# Side-chain swaps in a minibinder against a Burkholderiaceae LD-carboxypeptidase domain protein

The target was an LD-carboxypeptidase N-terminal domain-containing protein from Burkholderiaceae.

Target sequence: MIELMDPTREIEGGQAAYAPRPASLAGKRVALIENTKYNSDNILKRIGDLLVRDYGAASYKIYRKRYSSVPAHEEILRDVQENCDVMVAGVGDCGSCSSGSVLDGILLEMRNIPSASIITHLFKNTGRAMARQWGDPDYRFLIMEHPIANLPDDLLQQRAETIVGQVVELLLTDPIELRKAA

Starting binder sequence: GNHMTAEELDAEEERLLAQNDKAVRRFKKLLRQFEKNNTPEVQKQMAKVFKRWDKLDLKLYRVDIKRQQ

In silico complex, binder last:
């Protein structure tokens, strides 16, 4: 039990034990973990709005990390476990913040919260290296087009609309089963 | 001049990915220290790793761009 508080704990067996997925987002409470980078909260709120509007999620709650490049602090992780059903983290738009957002997903999957981490395509290789170092080289995270930080609102909306289907798919389908279906 | 073959691009990518893996291993060790006792020295060492990641990611991106040409 105490060992679950260690953010460096590796995934046993070389493959993530993903949280059980709900059948739909209807009535679900969504955690949005933004990483303090410019437009991170704006893009996540737009995704949250779409999840509520189009997929029946009951609500979302946005959490601001203290540091973009390390995992969310324990108080955030615990609050998500207690008050939310699924999680979306991002958007990692640099090497260090991409690692932080991927780790948020890994840590919450280990805490039984279905999670979708989003990073930009420039940092896909850091995301993969992070997944490998935590013991699952195939850990599933999502890729959004770079850049994010300089986008006006209408382009942020387009980015959210482009990725939201993949977010929903990852939150509702066991990532191992998605790999088999592909 | 500065045009690389597909084989040269593959070798460069492999080299850069290996360096990225090393940087992430170093970060993992520093994260353990950060969680146990977050000192200015730990933060300074983490910042060095973060700068290296940014440089490696940009170099890997440039390899991807060259493949598209």
């Amino acid at each position: 039990m105490i060992e679950l508080m260690d953010p460096t704990r590796e995934i046993e067996g070389g493959q993530a034990a993903y949280a059980p997925r709900p059948a739909s987002l209807a009535g679900k409470r969504v955690a949005l973990i933004e990483n303090t980078k410019y437009n991170s909260d704006n893009i996540l709120k737009r995704i949250g709005d779409l999840l509520v509007r189009d997929y029946g999620a009951a609500s979302y709650k946005i959490y601001r990390k203290r540091y973009s490049s390390v995992p969310a602090h324990e108080e955030i992780l615990r609050d998500v476990q207690e008050n939310c059903d699924v999680m979306v983290a991002g958007v990692g738009d640099c090497g260090s913040c991409s690692s932080g957002s991927v780790l948020d997903g890994i840590l919450l999957e280990m805490r039984n919260i279905p999670s979708a981490s989003i990073i930009t395509h420039l940092f896909k290789n850091t995301g993969r290296a992070m997944a490998r170092q935590w013991g699952d080289p195939d850990y599933r995270f999502l890729i959004m087009e770079h850049p994010i930080a300089n986008l006006p609102d209408d382009l942020l909306q387009q980015r959210a609309e482009t990725i939201v289907g993949q977010v929903v798919e990852l939150l509702l389908t066991d990532p191992i089963e998605l790999r088999k279906a592909a | 001049g500065n045009h690389m073959t597909a084989e040269e691009l593959d070798a460069e990518e492999e080299r850069l990915l290996a360096q990225n893996d090393k940087a992430v291993r170093r970060f993992k060790k520093l994260l353990r220290q950060f969680e146990k006792n977050n000192t200015p020295e730990v933060q300074k060492q983490m910042a060095k790793v973060f700068k290296r990641w940014d440089k490696l990611d940009l170099k890997l991106y440039r390899v991807d761009i060259k493949r598209q040409q």

All structures and binding outcomes described here were predicted by computation rather than measured.

## Contacts along both binder helices

The first mutant combined L31T and L60I. Binder L31, in helix 1, had rested against target T8, V70, P71 and W134, and L60, in helix 2, against target N125. Its predicted affinity came out behind that of the starting design, which remained the running best. No reliable binding mode emerged. Threonine may have been too small and polar for this largely nonpolar patch, but the swaps were not tested separately.

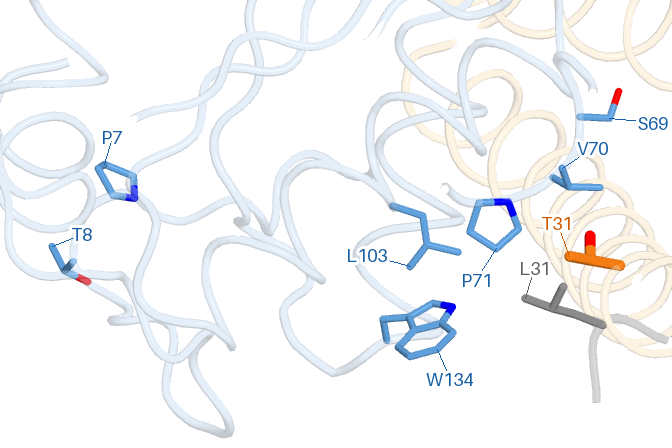
L31T beside target T8, V70, P71 and W134, with the old side chain gray, the new one orange and target residues blue. The close-ups each come from a single predicted structure, whose polar contacts are dashed; the text counts only contacts that most of the models share.

L17V shortened a helix 1 residue that had lain against target N125. Predicted affinity held steady, and the swap was not kept. Valine only grazed target R132, suggesting that the leucine contact contributed little.

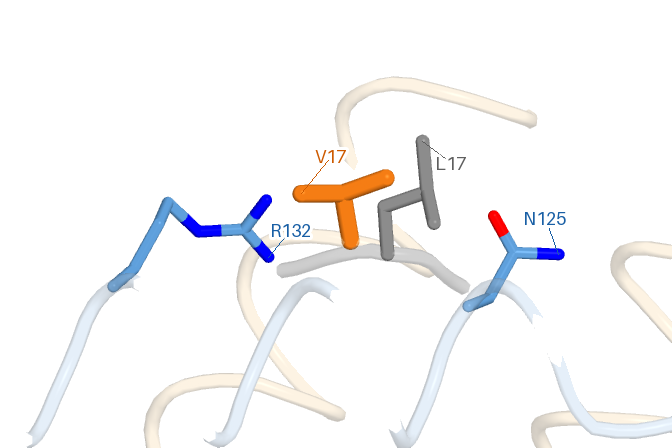
L17V with target N125 and R132.

K28E was paired with M46A. In helix 1, K28 had touched target T8 and W134, formed a salt bridge with E10 and hydrogen-bonded to the Q133 backbone; M46, in helix 2, had only brushed target V70. In a word, the prediction was worse. The binder could not be placed with confidence. A carboxylate near target E10 might have been repelled, although M46A could also have contributed.

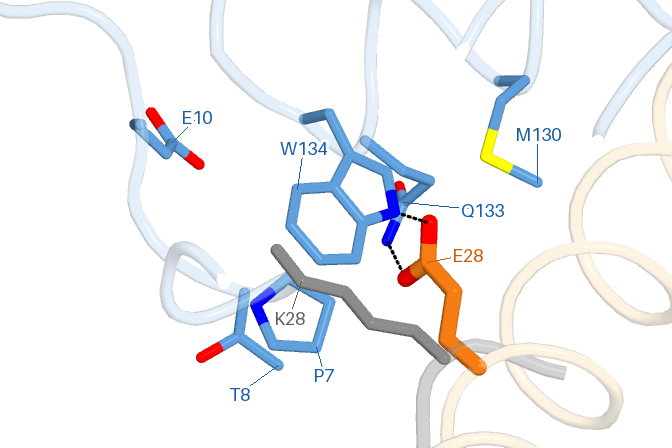
K28E with target T8, E10, Q133 and W134.

K28W replaced the same lysine, while E35R changed a helix 1 residue lying against target P7. This mutant fell behind the running best in predicted affinity. Its placement was uncertain, and the effect of a bulky indole could not be separated from that of the charge reversal.

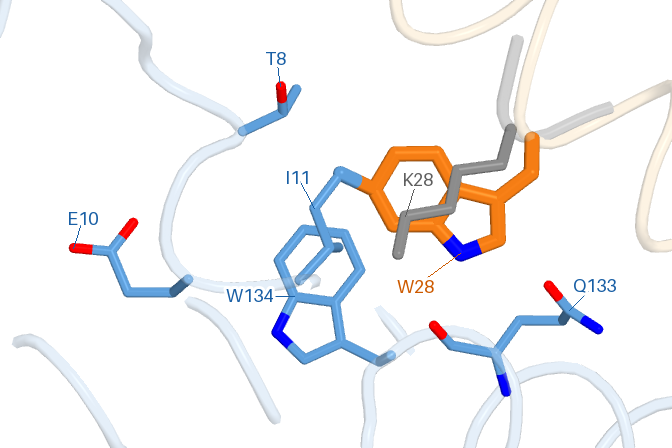
K28W with target T8, E10, Q133 and W134.

## The target's R132 helix and neighbouring loops

D21E lengthened a helix 1 side chain that had formed a salt bridge with target R132. Predicted affinity went up, and this mutant became the running best. Glutamate kept the bridge, lay against target A129 and R132, and added a hydrogen bond to Q133. The extra methylene probably let the same charge reach more of the target helix.

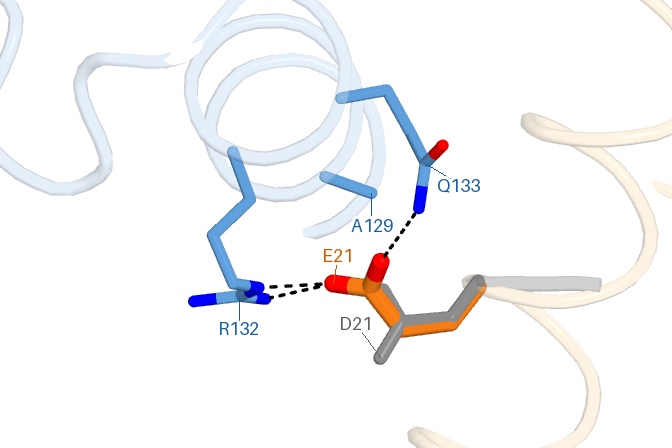
D21E with target A129, R132 and Q133.

L31Y changed the leucine that now touched target P7 as well as T8, V70, P71 and W134. The modelled outcome was worse, with no dependable arrangement of the complex. A rigid aromatic ring may have fitted poorly in the space that leucine filled.

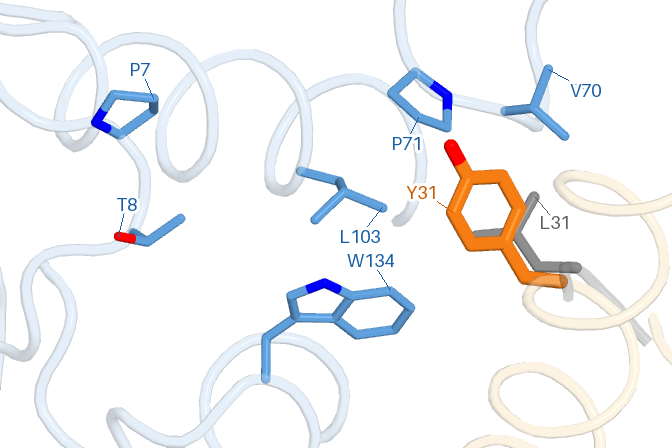
L31Y with target P7, T8, V70, P71 and W134.

R32N and F34L altered helix 1 together. R32 had touched and hydrogen-bonded to target T8, while F34 had leaned on target Y67 and V70. Predicted affinity came out far behind the running best. No trustworthy complex was obtained; either shorter side chain could have fallen out of reach of its partners.

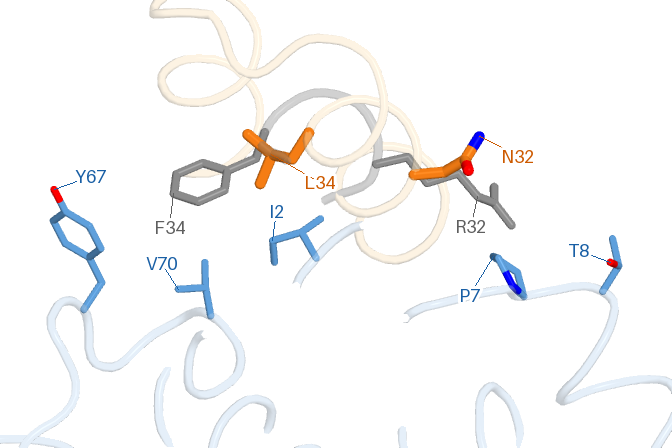
R32N and F34L with target T8, Y67 and V70.

L31I moved the branch point of the side chain lying between target V70 and W134. Expected affinity went down, and the binding mode was unresolved. Because isoleucine matches leucine in size and hydrophobicity, shape appeared to matter here, perhaps along with leucine's greater preference for helices.

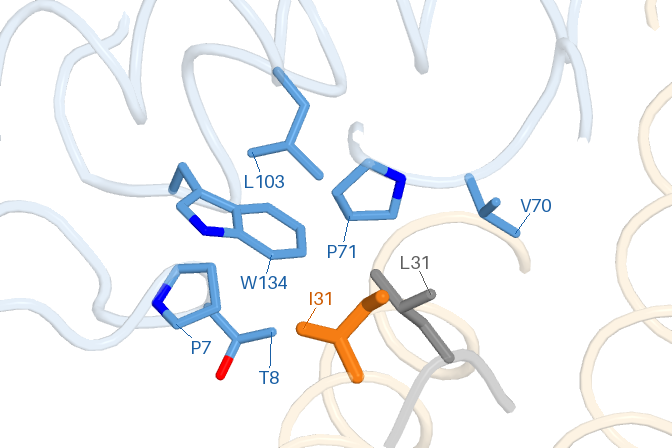
L31I with target P7, T8, V70, P71 and W134.

N20H was combined with D54R. N20, in helix 1, had hydrogen-bonded to target T126 and the N125 backbone, and D54, in helix 2, to the target G95 backbone. The prediction was far worse, without a convincing placement. Larger side chains may have disrupted these close polar contacts, but neither swap could be singled out.

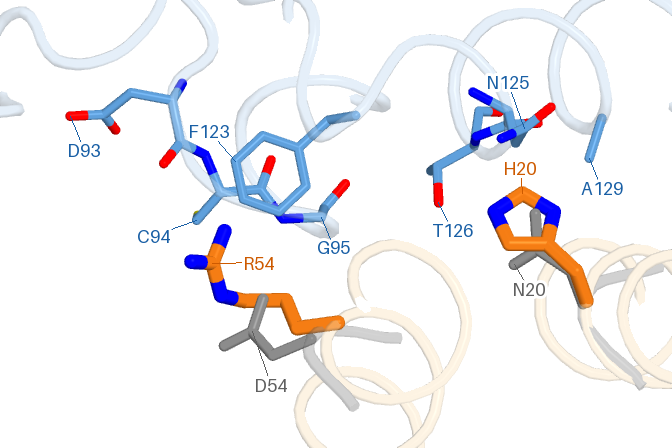
N20H and D54R, laid onto the earlier design's pose, with target G95, N125 and T126.

E21Q removed the charge from the glutamate that contacted target A129, R132 and Q133. Predicted affinity came out behind the running best, and the model settled on no clear complex. Glutamine has similar reach, so the likely loss was the salt bridge to target R132.

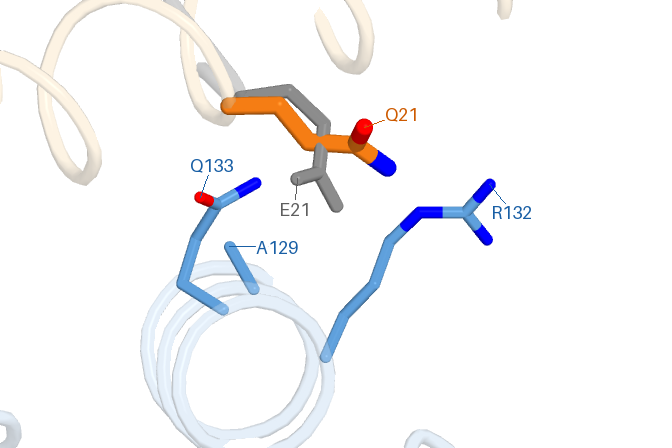
E21Q with target A129, R132 and Q133.

## The surface around target G95 and the edge at T8

W53F reduced a helix 2 ring that had covered target G95, S96, S99, T126 and M130. Predicted affinity rose sharply, and the swap joined D21E in the running best. Phenylalanine retained only target G95 and T126, while binder D57 gained a hydrogen bond to the T126 backbone. The smaller ring may have let helix 2 sit more comfortably, despite touching less of the target.

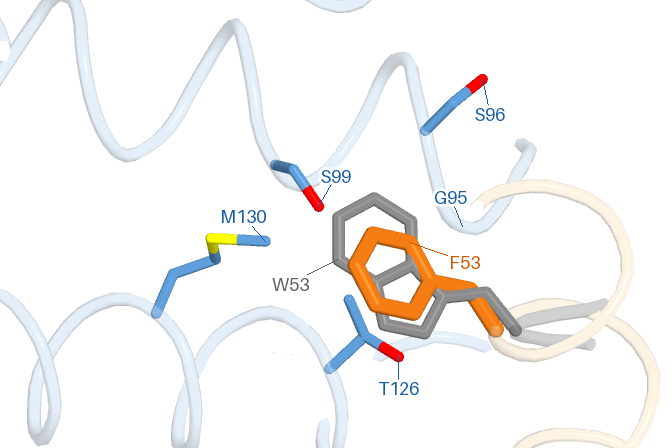
W53F with target G95, S96, S99, T126 and M130.

R32K exchanged the arginine that touched and hydrogen-bonded to target T8 for another long cation. The predicted effect was neutral, and arginine was retained. Lysine still lay against target T8 without the hydrogen bond, which therefore seemed dispensable.

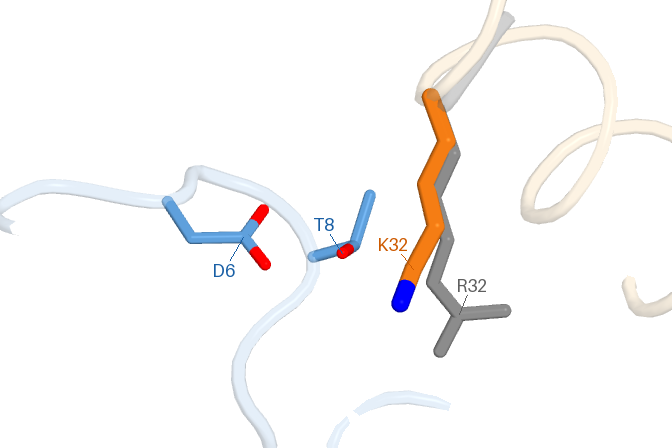
R32K with target D6 and T8.

## Helix 1 against target M130, Q133 and W134

L17I and F27L changed the leucine beside target N125 and the phenylalanine against target L103, M130 and W134. In predicted affinity, this mutant trailed the running best by a wide margin. I17 made no consistent contact, and L27 reached only target M130. Binder K28, L31 and E35 also lost their respective links to target E10, T8 and P7. Since L17V had been tolerated, F27L was the likelier cause, although it was not isolated.

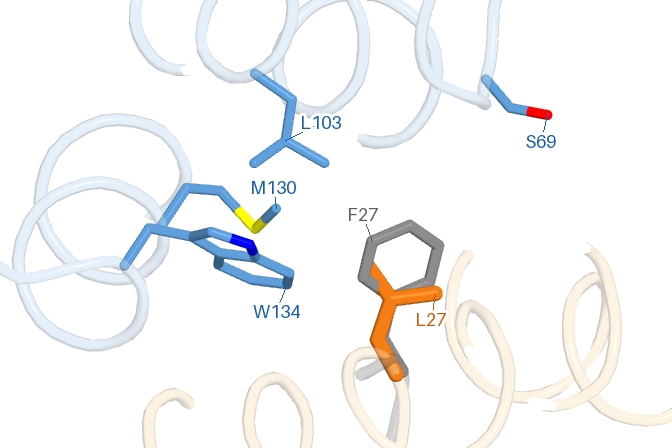
F27L with target L103, M130 and W134.

F27N alone put a small amide in place of the ring facing target L103, M130 and W134. Predicted affinity dropped steeply, and no credible binding mode remained. This supported the inference that the site needed a large nonpolar side chain.

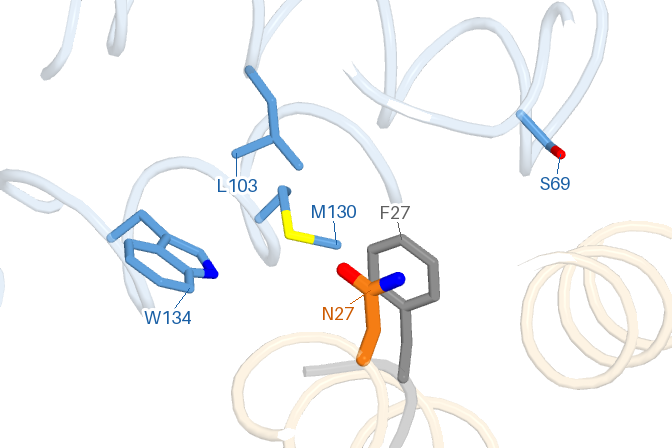
F27N with target L103, M130 and W134.

K28Q neutralized the lysine spanning target T8, E10, Q133 and W134. The computed result was far worse. Glutamine touched and hydrogen-bonded to target Q133 alone, while binder F27 lost target W134 and L31 lost target T8. Lysine's length and charge may both have helped seat this stretch of helix.

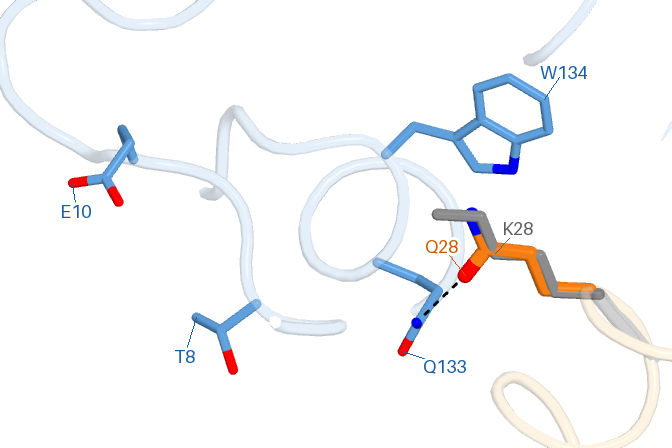
K28Q with target T8, E10, Q133 and W134.

K28Y put an aromatic ring in place of the same lysine. Predicted affinity came out far behind the running best, with the binder's position left uncertain. As with tryptophan, bulk seemed a poor substitute for a flexible chain ending in a positive charge.

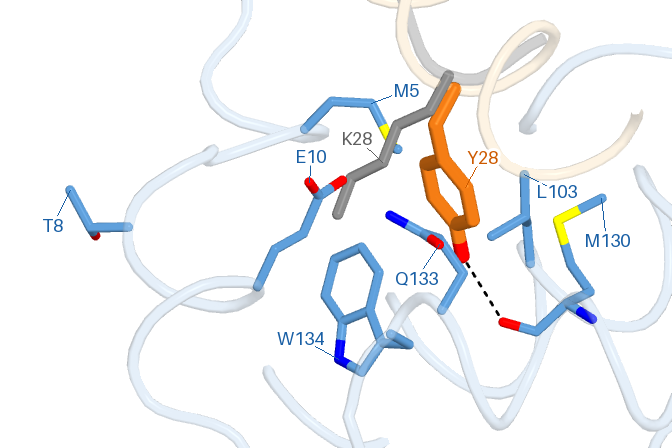
K28Y with target T8, E10, Q133 and W134.

E21D and L31F shortened the acid beside target A129, R132 and Q133 and enlarged the leucine against target T8, V70, P71 and W134. Modelled affinity went down sharply. D21 kept only its salt bridge, and F31 only target V70 and P71. Binder F27 gained target V70, but K28 and R32 both lost target T8. Both swaps probably contributed, since aspartate had been inferior earlier and no replacement for L31 had helped.

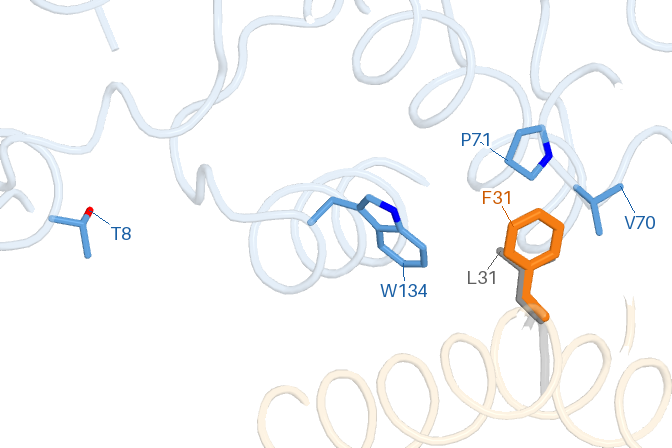
L31F with target T8, V70, P71 and W134.

## Between target S96 and M130

V24A was paired with F50D. V24, in helix 1, had contacted target A129, M130 and Q133, and F50, in helix 2, had lain over target S69 and S96. The prediction was far better, and both swaps entered the running best. A24 kept target A129 and M130, while D50 lay against target S96 and hydrogen-bonded to its side chain and backbone. Binder F27 gained target S96 and S99 but lost W134; K28 gained packing on target Q133 but lost T8 and the E10 salt bridge. Alanine may have allowed a closer approach while aspartate satisfied the polar serine, but neither could be credited alone.

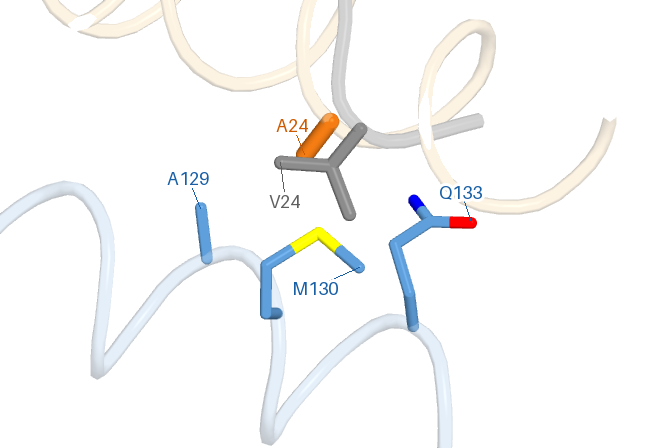
V24A with target A129, M130 and Q133.

## What the target wants from a binder

The best design overall carried D21E, V24A, F50D and W53F. Its interface was modelled with confidence, and its predicted binding far exceeded that of the start.

Final binder sequence: GNHMTAEELDAEEERLLAQNEKAARRFKKLLRQFEKNNTPEVQKQMAKVDKRFDKLDLKLYRVDIKRQQ

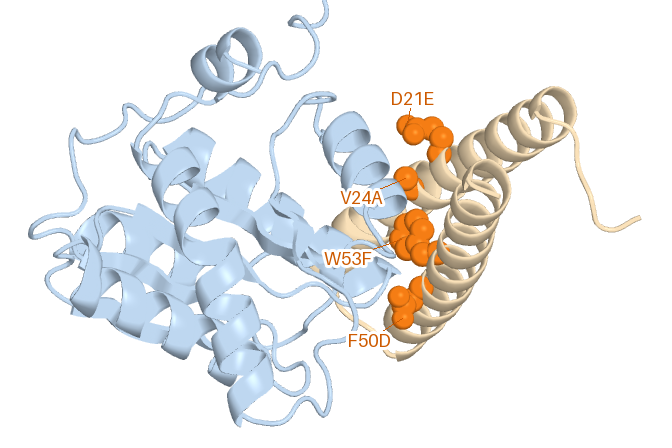
The final complex, with the target pale blue, the binder pale orange and side chains that differ from the start as orange spheres.

On binder helix 1, the predictions favored a long acid at 21 for target R132 and Q133, phenylalanine at 27 against target M130, and leucine at 31 between target V70 and W134. They also favored lysine at 28 beside target Q133 and W134, although its bridge to E10 was absent from the best design. On helix 2, they preferred phenylalanine to tryptophan at 53, over target G95 and T126. Alanine at 24 and aspartate at 50, the latter bonding to target S96, were favored as a pair.

Binder N20, F34 and D54 remained in contact with the target, but were changed only in double mutants, so their individual importance was uncertain. Positions 17 and 32 each tolerated a conservative swap. The predictions argued against shortening or neutralizing E21, shrinking F27, placing neutral or aromatic residues at 28, and using β-branched or aromatic residues at 31.